Designing a minibinder for a bacterial TfoX N-terminal domain-containing protein

A tryptophan near the start of the target chain offers its broad ring to a binder, alongside several methionines and phenylalanines. The target is a bacterial TfoX N-terminal domain-containing protein, possibly a single domain of it, and the binder has 81 residues.

Target: MKKWKPAPREAVAAFEAAISGLAGAEPRKMFGYSCVFAKGNMFAGLHEAGMVLRLPDEERAEFLGLKGSGQFEPMPGRVMREYVVVPKVLLNAPEKLRAWVEKSLAYVSSLPTKPKKGPSGSKRSKSAKK

Starting binder: GEDENEIYYKVTIEINGKKQTEFFSDKDEIDEMERKFKKLIKKGLLKITVKEVKRSEVPYLNADVYEFIMIELEKVLKAAQ

Folding the sequences together gives this model.
Amino acid sequence: MKKWKPAPREAVAAFEAAISGLAGAEPRKMFGYSCVFAKGNMFAGLHEAGMVLRLPDEERAEFLGLKGSGQFEPMPGRVMREYVVVPKVLLNAPEKLRAWVEKSLAYVSSLPTKPKKGPSGSKRSKSAKK
Amino acid sequence: GEDENEIYYKVTIEINGKKQTEFFSDKDEIDEMERKFKKLIKKGLLKITVKEVKRSEVPYLNADVYEFIMIELEKVLKAAQ
């Protein structure tokens, strides 16, 4: 049976350094992988593939120009479009990596809450009035 | 104001010695998860526990975590076939 493999040690060290002291970051665990959220939206994390970041289209296109970067594909054929895998060149460049993590945080901090919670309040309010 | 009658779901997922707790607002998502992974549940490889909770007991609402969870569970399902 396939098991979750640990994240590479280099990625763990770089991730921990990059989120250290980052205002607005809410650390969590996802199946044993350390990750970080802002207001319920994940923007960075660890996986067996390495360190991943969530980026909007323009910044993601720029990031994917870095040698060794790639789209996050947690299972073959299953791409999580907004996420990228941090290349070794950035794992070895903590100030540059921190700057990218700050862009990811800024991105998810600007997002509205996804609809999975949205209309339920409205529906229940209408039901309560009836 | 928040609707005190609004129901949320605290879902604990236990698999491969790993535990993940999430909060859902849509019961249909939980039903889909249980249906899709019925084989893992029957084999005792996946345990899903669901508890109804009030909004005040929900520390966060995850926007994109559902897809990641489903993908990671799918990896275990494929390995068990």

All structures and binding effects here come from computation rather than measurement. Target residues are always labelled as such, and all others belong to the binder. Each trial starts from, and is compared with, the best design so far.

Trial 1. Problem: N5 has no steady target contact, while A63 makes a backbone hydrogen bond with target G40. N5W with A63Y would impair predicted recognition. True? Solution: True, severely. No reliable binding arrangement emerges. Tyrosine may crowd a close backbone approach, but neither mutation is tested alone.

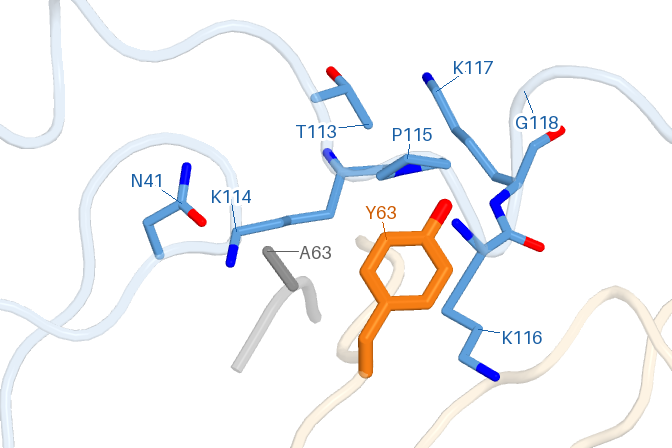
A63Y, overlaid on the earlier pose near target N41 and T113 to G118, with the old side chain gray, the new one orange and target residues blue. The close-ups each come from a single predicted structure, whose polar contacts are dashed; the text counts only contacts that most of the models share.

Trial 2. Problem: E6 has no lasting partner, while K75 lies against target M75 and hydrogen-bonds to the backbone of target P74. Do E6D and K75F weaken or strengthen the predicted grip? Solution: They weaken it. D6 touches target K117, and F75 meets target K2 and M75. Phenylalanine cannot make lysine's hydrogen bond, which may contribute.

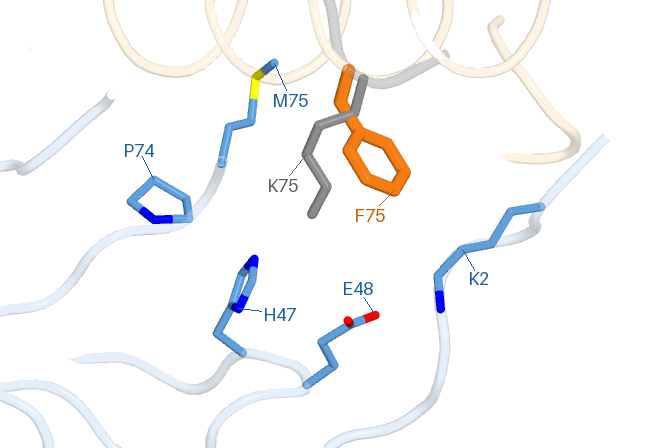
K75F beside target K2, P74 and M75.

Trial 3. Problem: K18, on the second strand, rests against target W4. Weaker or stronger: the binder with K18E? Solution: Stronger, by prediction. E18 lies against target F31 and G32, F68 gains target F31, and Y60 trades its packing on target R28 for target K39. A negative charge plausibly suits this lysine-rich site. K18E is carried forward.

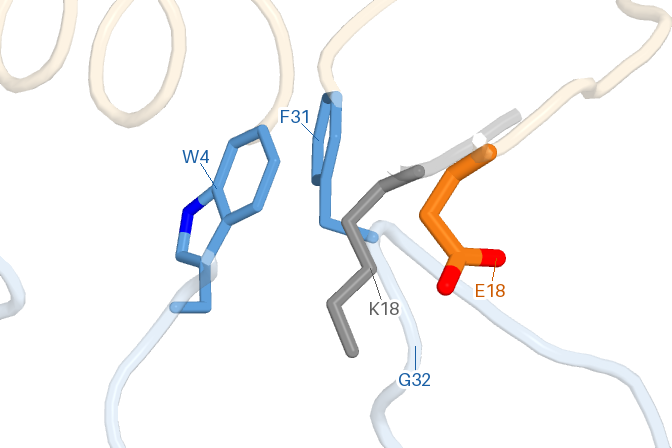
K18E beside target W4, F31 and G32.

Trial 4. Problem: E6 has no settled contact, and L73, on the second helix, only grazes target F31. Would we regret ordering E6D with L73Q? Solution: Probably; predicted binding gets far worse, and no dependable complex forms in the model. Leucine might help seat the helix, though the mutations cannot be separated.

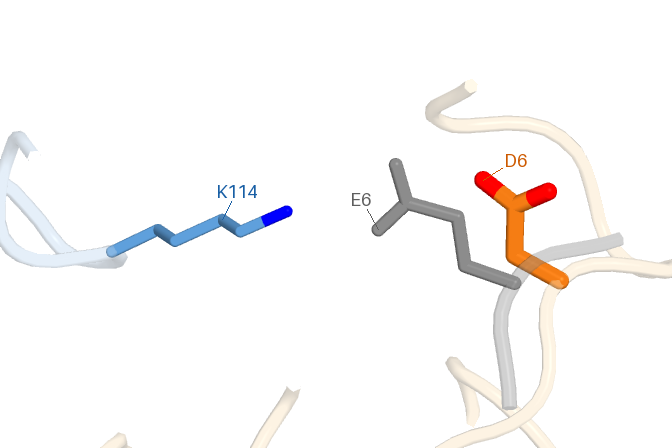
E6D, overlaid on the earlier pose near target K114.

Trial 5. Problem: Loop residue L45 touches target M1. L45Y would impair recognition. True? Solution: Not true; predicted recognition stays steady. Y45 keeps that contact, and D64 gains a hydrogen bond to target Y83. Either side chain seems adequate, and leucine stays.

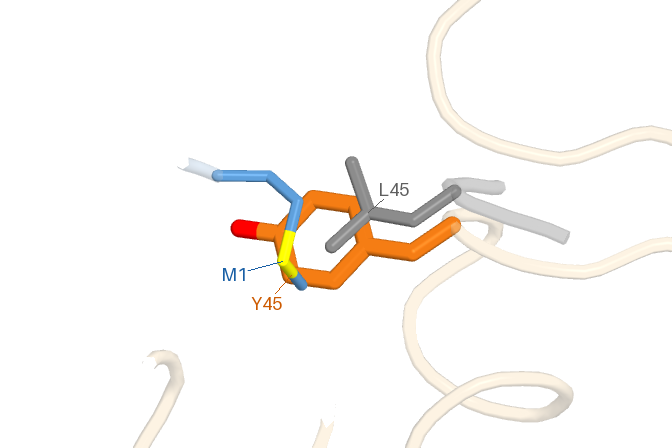
L45Y beside target M1.

Trial 6. Problem: Y60 rests on target K39, G40 and T113. K75 contacts target P74 and M75 and forms a salt bridge with target E48. Do Y60D and K75F loosen or tighten the grip? Solution: They loosen it greatly in the model. D60 merely brushes target T113, and F75 meets target W4 and M75 without lysine's polar bonds. Both losses could matter.

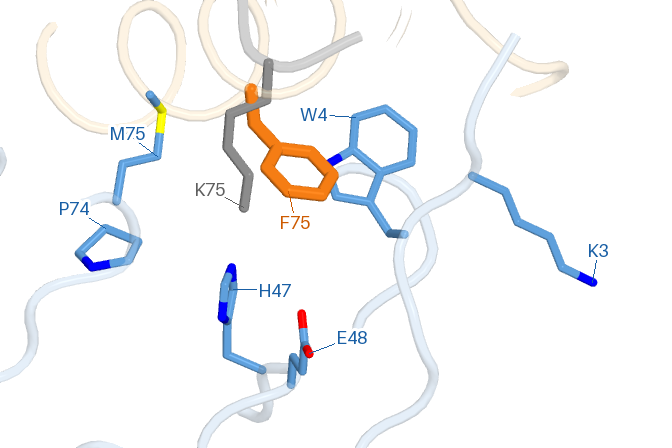
K75F near target W4, E48, P74 and M75.

Trial 7. Problem: L73 scarcely reaches target F31. Weaker or stronger with L73W? Solution: Predicted binding is weaker. W73 now presses against target F31, but the binder shifts, I15 loses target W4 and F31, and N16 loses its hydrogen bond to target K2. The larger ring apparently displaces more than it adds.

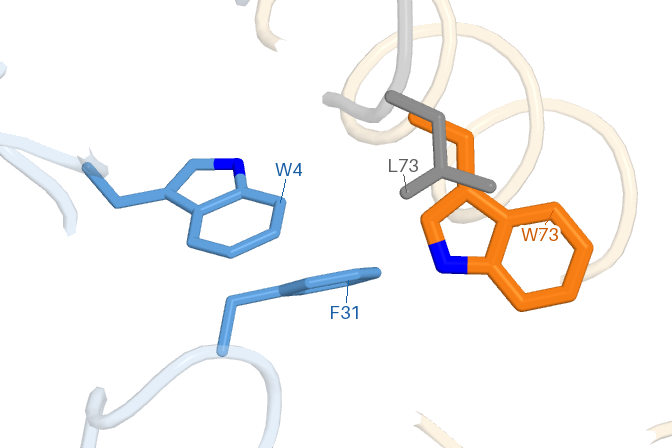
L73W beside target W4 and F31.

Trial 8. Problem: L45 touches target M1. E72 hydrogen-bonds to target W4 and H47 and lies against target W4 and F31. Would we regret L45P with E72N? Solution: Probably; computed binding is far worse, with no trustworthy placement. Asparagine may be too short for those bonds, or proline may distort the loop.

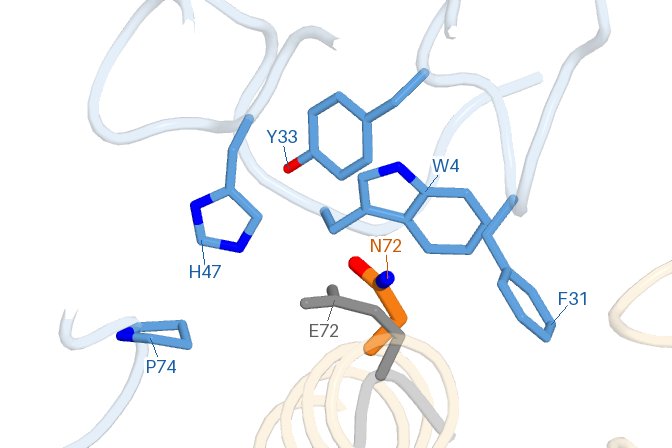
E72N among target W4, F31 and H47.

Trial 9. Problem: E6 holds nothing on the target consistently. Reversing its charge with E6K would impair recognition. True? Solution: Not true; modelled recognition is about the same. K6 finds no stable partner either, which probably explains the indifference. E6 stays.

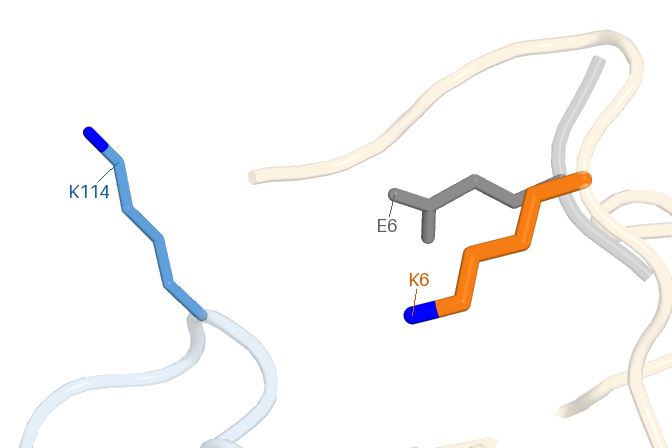
E6K near target K114.

Trial 10. Problem: N16 touches target M1 and W4 and hydrogen-bonds to the backbone of target K2. D64 forms a salt bridge with target R54, touches target Y83 and sits near the like-charged target E82. Do N16Y and D64S weaken or strengthen the grip? Solution: They are predicted to strengthen it. Y16 spreads across target M1, K2, K3 and W4, hydrogen-bonding to the backbone of the first, and S64 hydrogen-bonds to target R54. Broader packing, reduced repulsion or both may be responsible. Both mutations are kept.

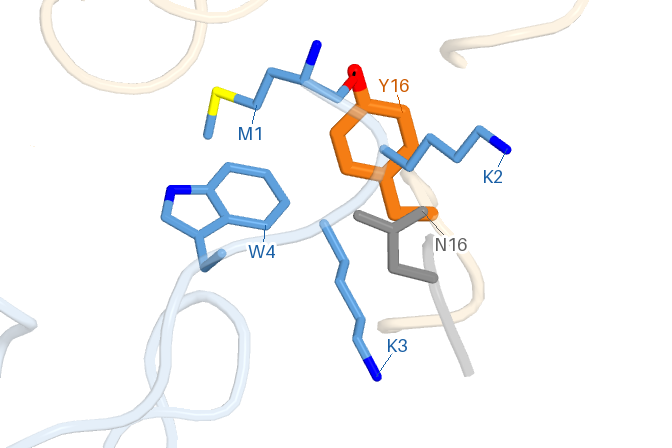
N16Y beside target M1, K2, K3 and W4.

Trial 11. Problem: Loop residue N5 has no regular target partner. Weaker or stronger with N5D? Solution: Neither, by prediction. D5 is equally unengaged, and new contacts from E6 to target K117 and N62 to target R28 bring no evident benefit. N5 stays.

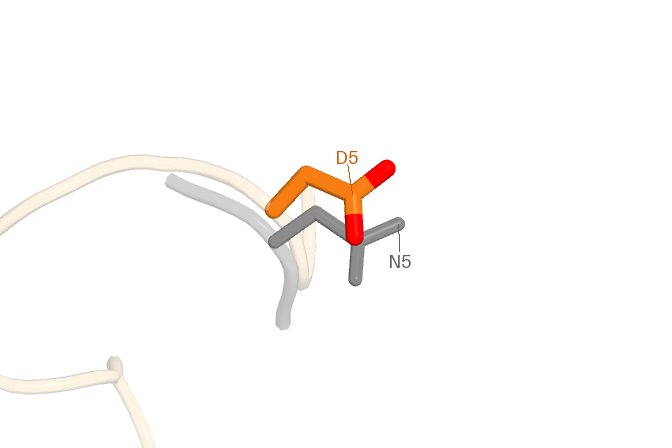
N5D, with the old binder overlaid on the new pose and no target residue near enough to draw.

Trial 12. Problem: Q20 lies against target M30 and F31, hydrogen-bonding to the latter's backbone, while E72 engages target W4, F31 and H47. Would we regret ordering Q20F with E72K? Solution: Probably; expected binding falls sharply, and the binder has no convincing position. Phenylalanine lacks glutamine's amide and lysine cannot accept hydrogen bonds as glutamate does, so either could be responsible.

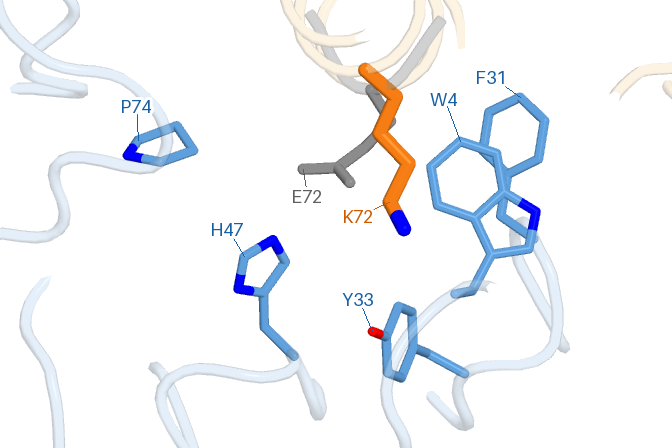
E72K among target W4, F31 and H47.

Trial 13. Problem: S25 skims target K116, while F68 nestles among target M30, F31, H47, F72 and M80. S25D with F68L would impair recognition. True? Solution: Not true; predicted recognition holds steady. D25 touches target K117, and L68 meets target F72, P74 and M80. A smaller hydrophobic residue may suffice, unless D25 offsets a loss. Neither mutation is kept.

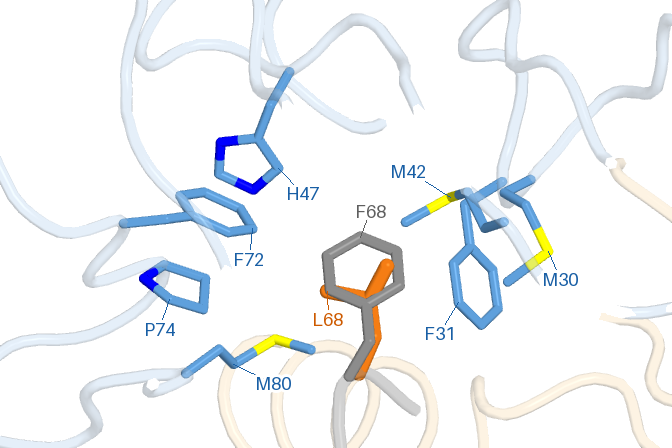
F68L among target M30, F31, F72, P74 and M80.

Trial 14. Problem: Y8, on the first strand, touches target P115, while E29, on the first helix, has no steady contact. Do Y8A and E29K weaken or strengthen the grip? Solution: They strengthen the modelled grip. Neither new residue holds the target, though S64 gains a hydrogen bond to target N41 and K78 loses its packing on target M75. The contacts do not clearly explain the gain. Both mutations go forward.

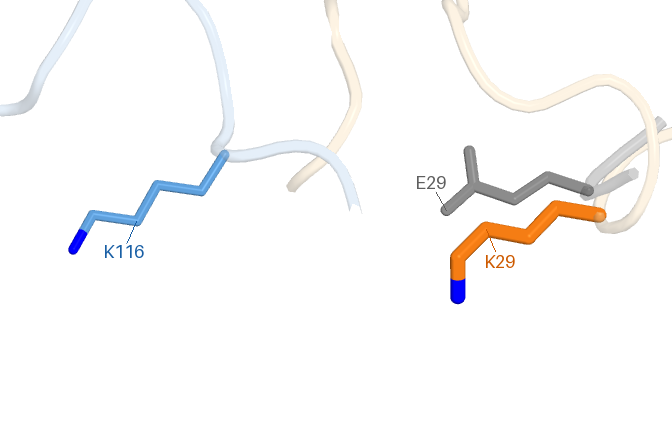
E29K near target K116.

Trial 15. Problem: E18 lies against target F31 and G32, and K78 just brushes target M75. Weaker or stronger with E18Q and K78F? Solution: Neither, in the prediction. Q18 keeps target F31 and hydrogen-bonds to the backbone of target G32, while F78 remains peripheral. Position 18 therefore may not need a negative charge. The pair is set aside.

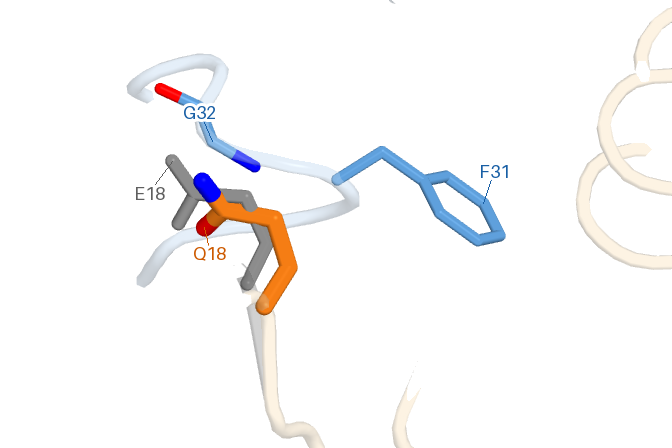
E18Q beside target F31 and G32.

Trial 16. Problem: D3, in the opening loop, has no persistent contact. Would we regret D3S? Solution: Not really; predicted binding is unchanged. S3 also stays free, so the position seems unimportant, although I71 and K78 pick up target M75. D3 remains.

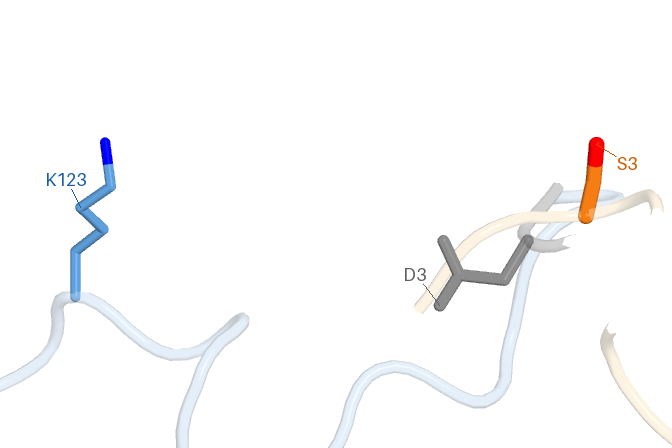
D3S near target K123.

Trial 17. Problem: Q20 contacts target M30 and F31 and hydrogen-bonds to the backbone of target F31. Q20K would impair recognition. True? Solution: True; predicted recognition suffers greatly. K20 keeps both neighbours but loses the bond, and V65 loses target M30. A neutral amide probably suits this largely nonpolar spot better than a positive charge.

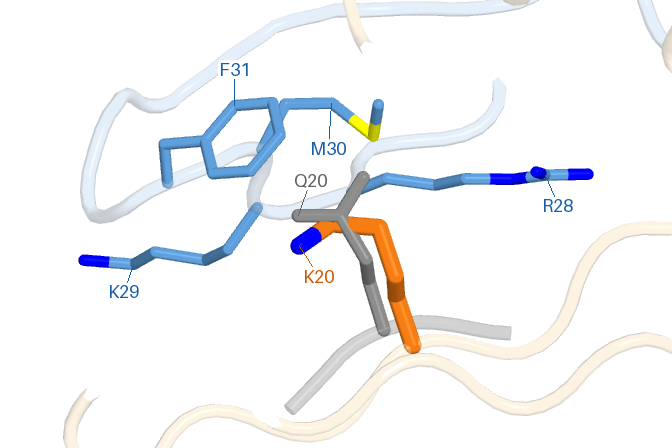
Q20K beside target R28, K29, M30 and F31.

Trial 18. Problem: F68 sits among target M30, F31, H47, F72 and M80. E74 touches target M75 and forms a salt bridge with target R78. Do F68E and E74Q weaken or strengthen the grip? Solution: They weaken the computed grip drastically. E68 retains only target M30 and M80, and Q74 loses the salt bridge. Burying a carboxylate is probably costly, though its share of the loss is unknown.

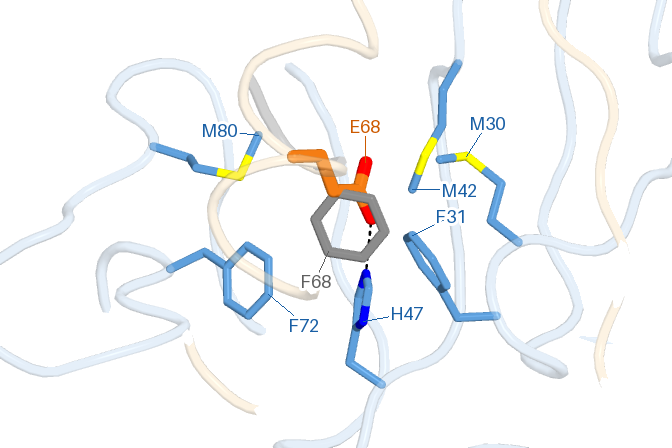
F68E among target M30, F31, H47, F72 and M80.

The best design overall comes from trial 14. It carries Y8A, N16Y, K18E, E29K and D64S, and is predicted to bind far better than the start, with a confidently modelled interface.

Final binder: GEDENEIAYKVTIEIYGEKQTEFFSDKDKIDEMERKFKKLIKKGLLKITVKEVKRSEVPYLNASVYEFIMIELEKVLKAAQ

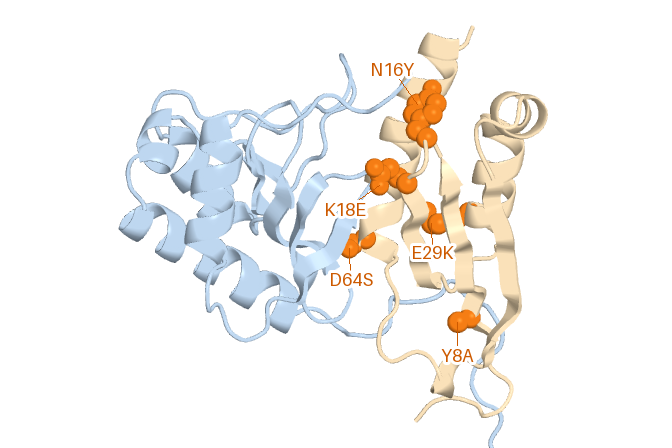
The final complex, with the target pale blue, the binder pale orange and side chains that differ from the start as orange spheres.

What, then, does this target want? The predictions favor a helix that lays hydrophobic V65, F68, I69 and I71 across the patch around target M30, F31, F72 and M80, with leucine apparently tolerable at 68. Around target W4 they favor I15, V76 and a tyrosine at 16, the last tested only alongside a small neutral serine at 64, facing target N41 and R54.

They also favor well-placed polar groups: Q20 for the backbone of target F31, E72 for target W4 and H47, E74 for target R78 and K75 for the backbone of target P74. At 18, glutamate is preferred to lysine, and glutamine seems acceptable. The binder's opening loop offers little to gain.

The clearest things to avoid, by prediction, are lysine at 20 and tryptophan at 73. Paired mutations also caution against charge at 68, bulk at 63, a polar residue at 73, removing the ring of Y60, and giving up the hydrogen bonds of E72 or K75.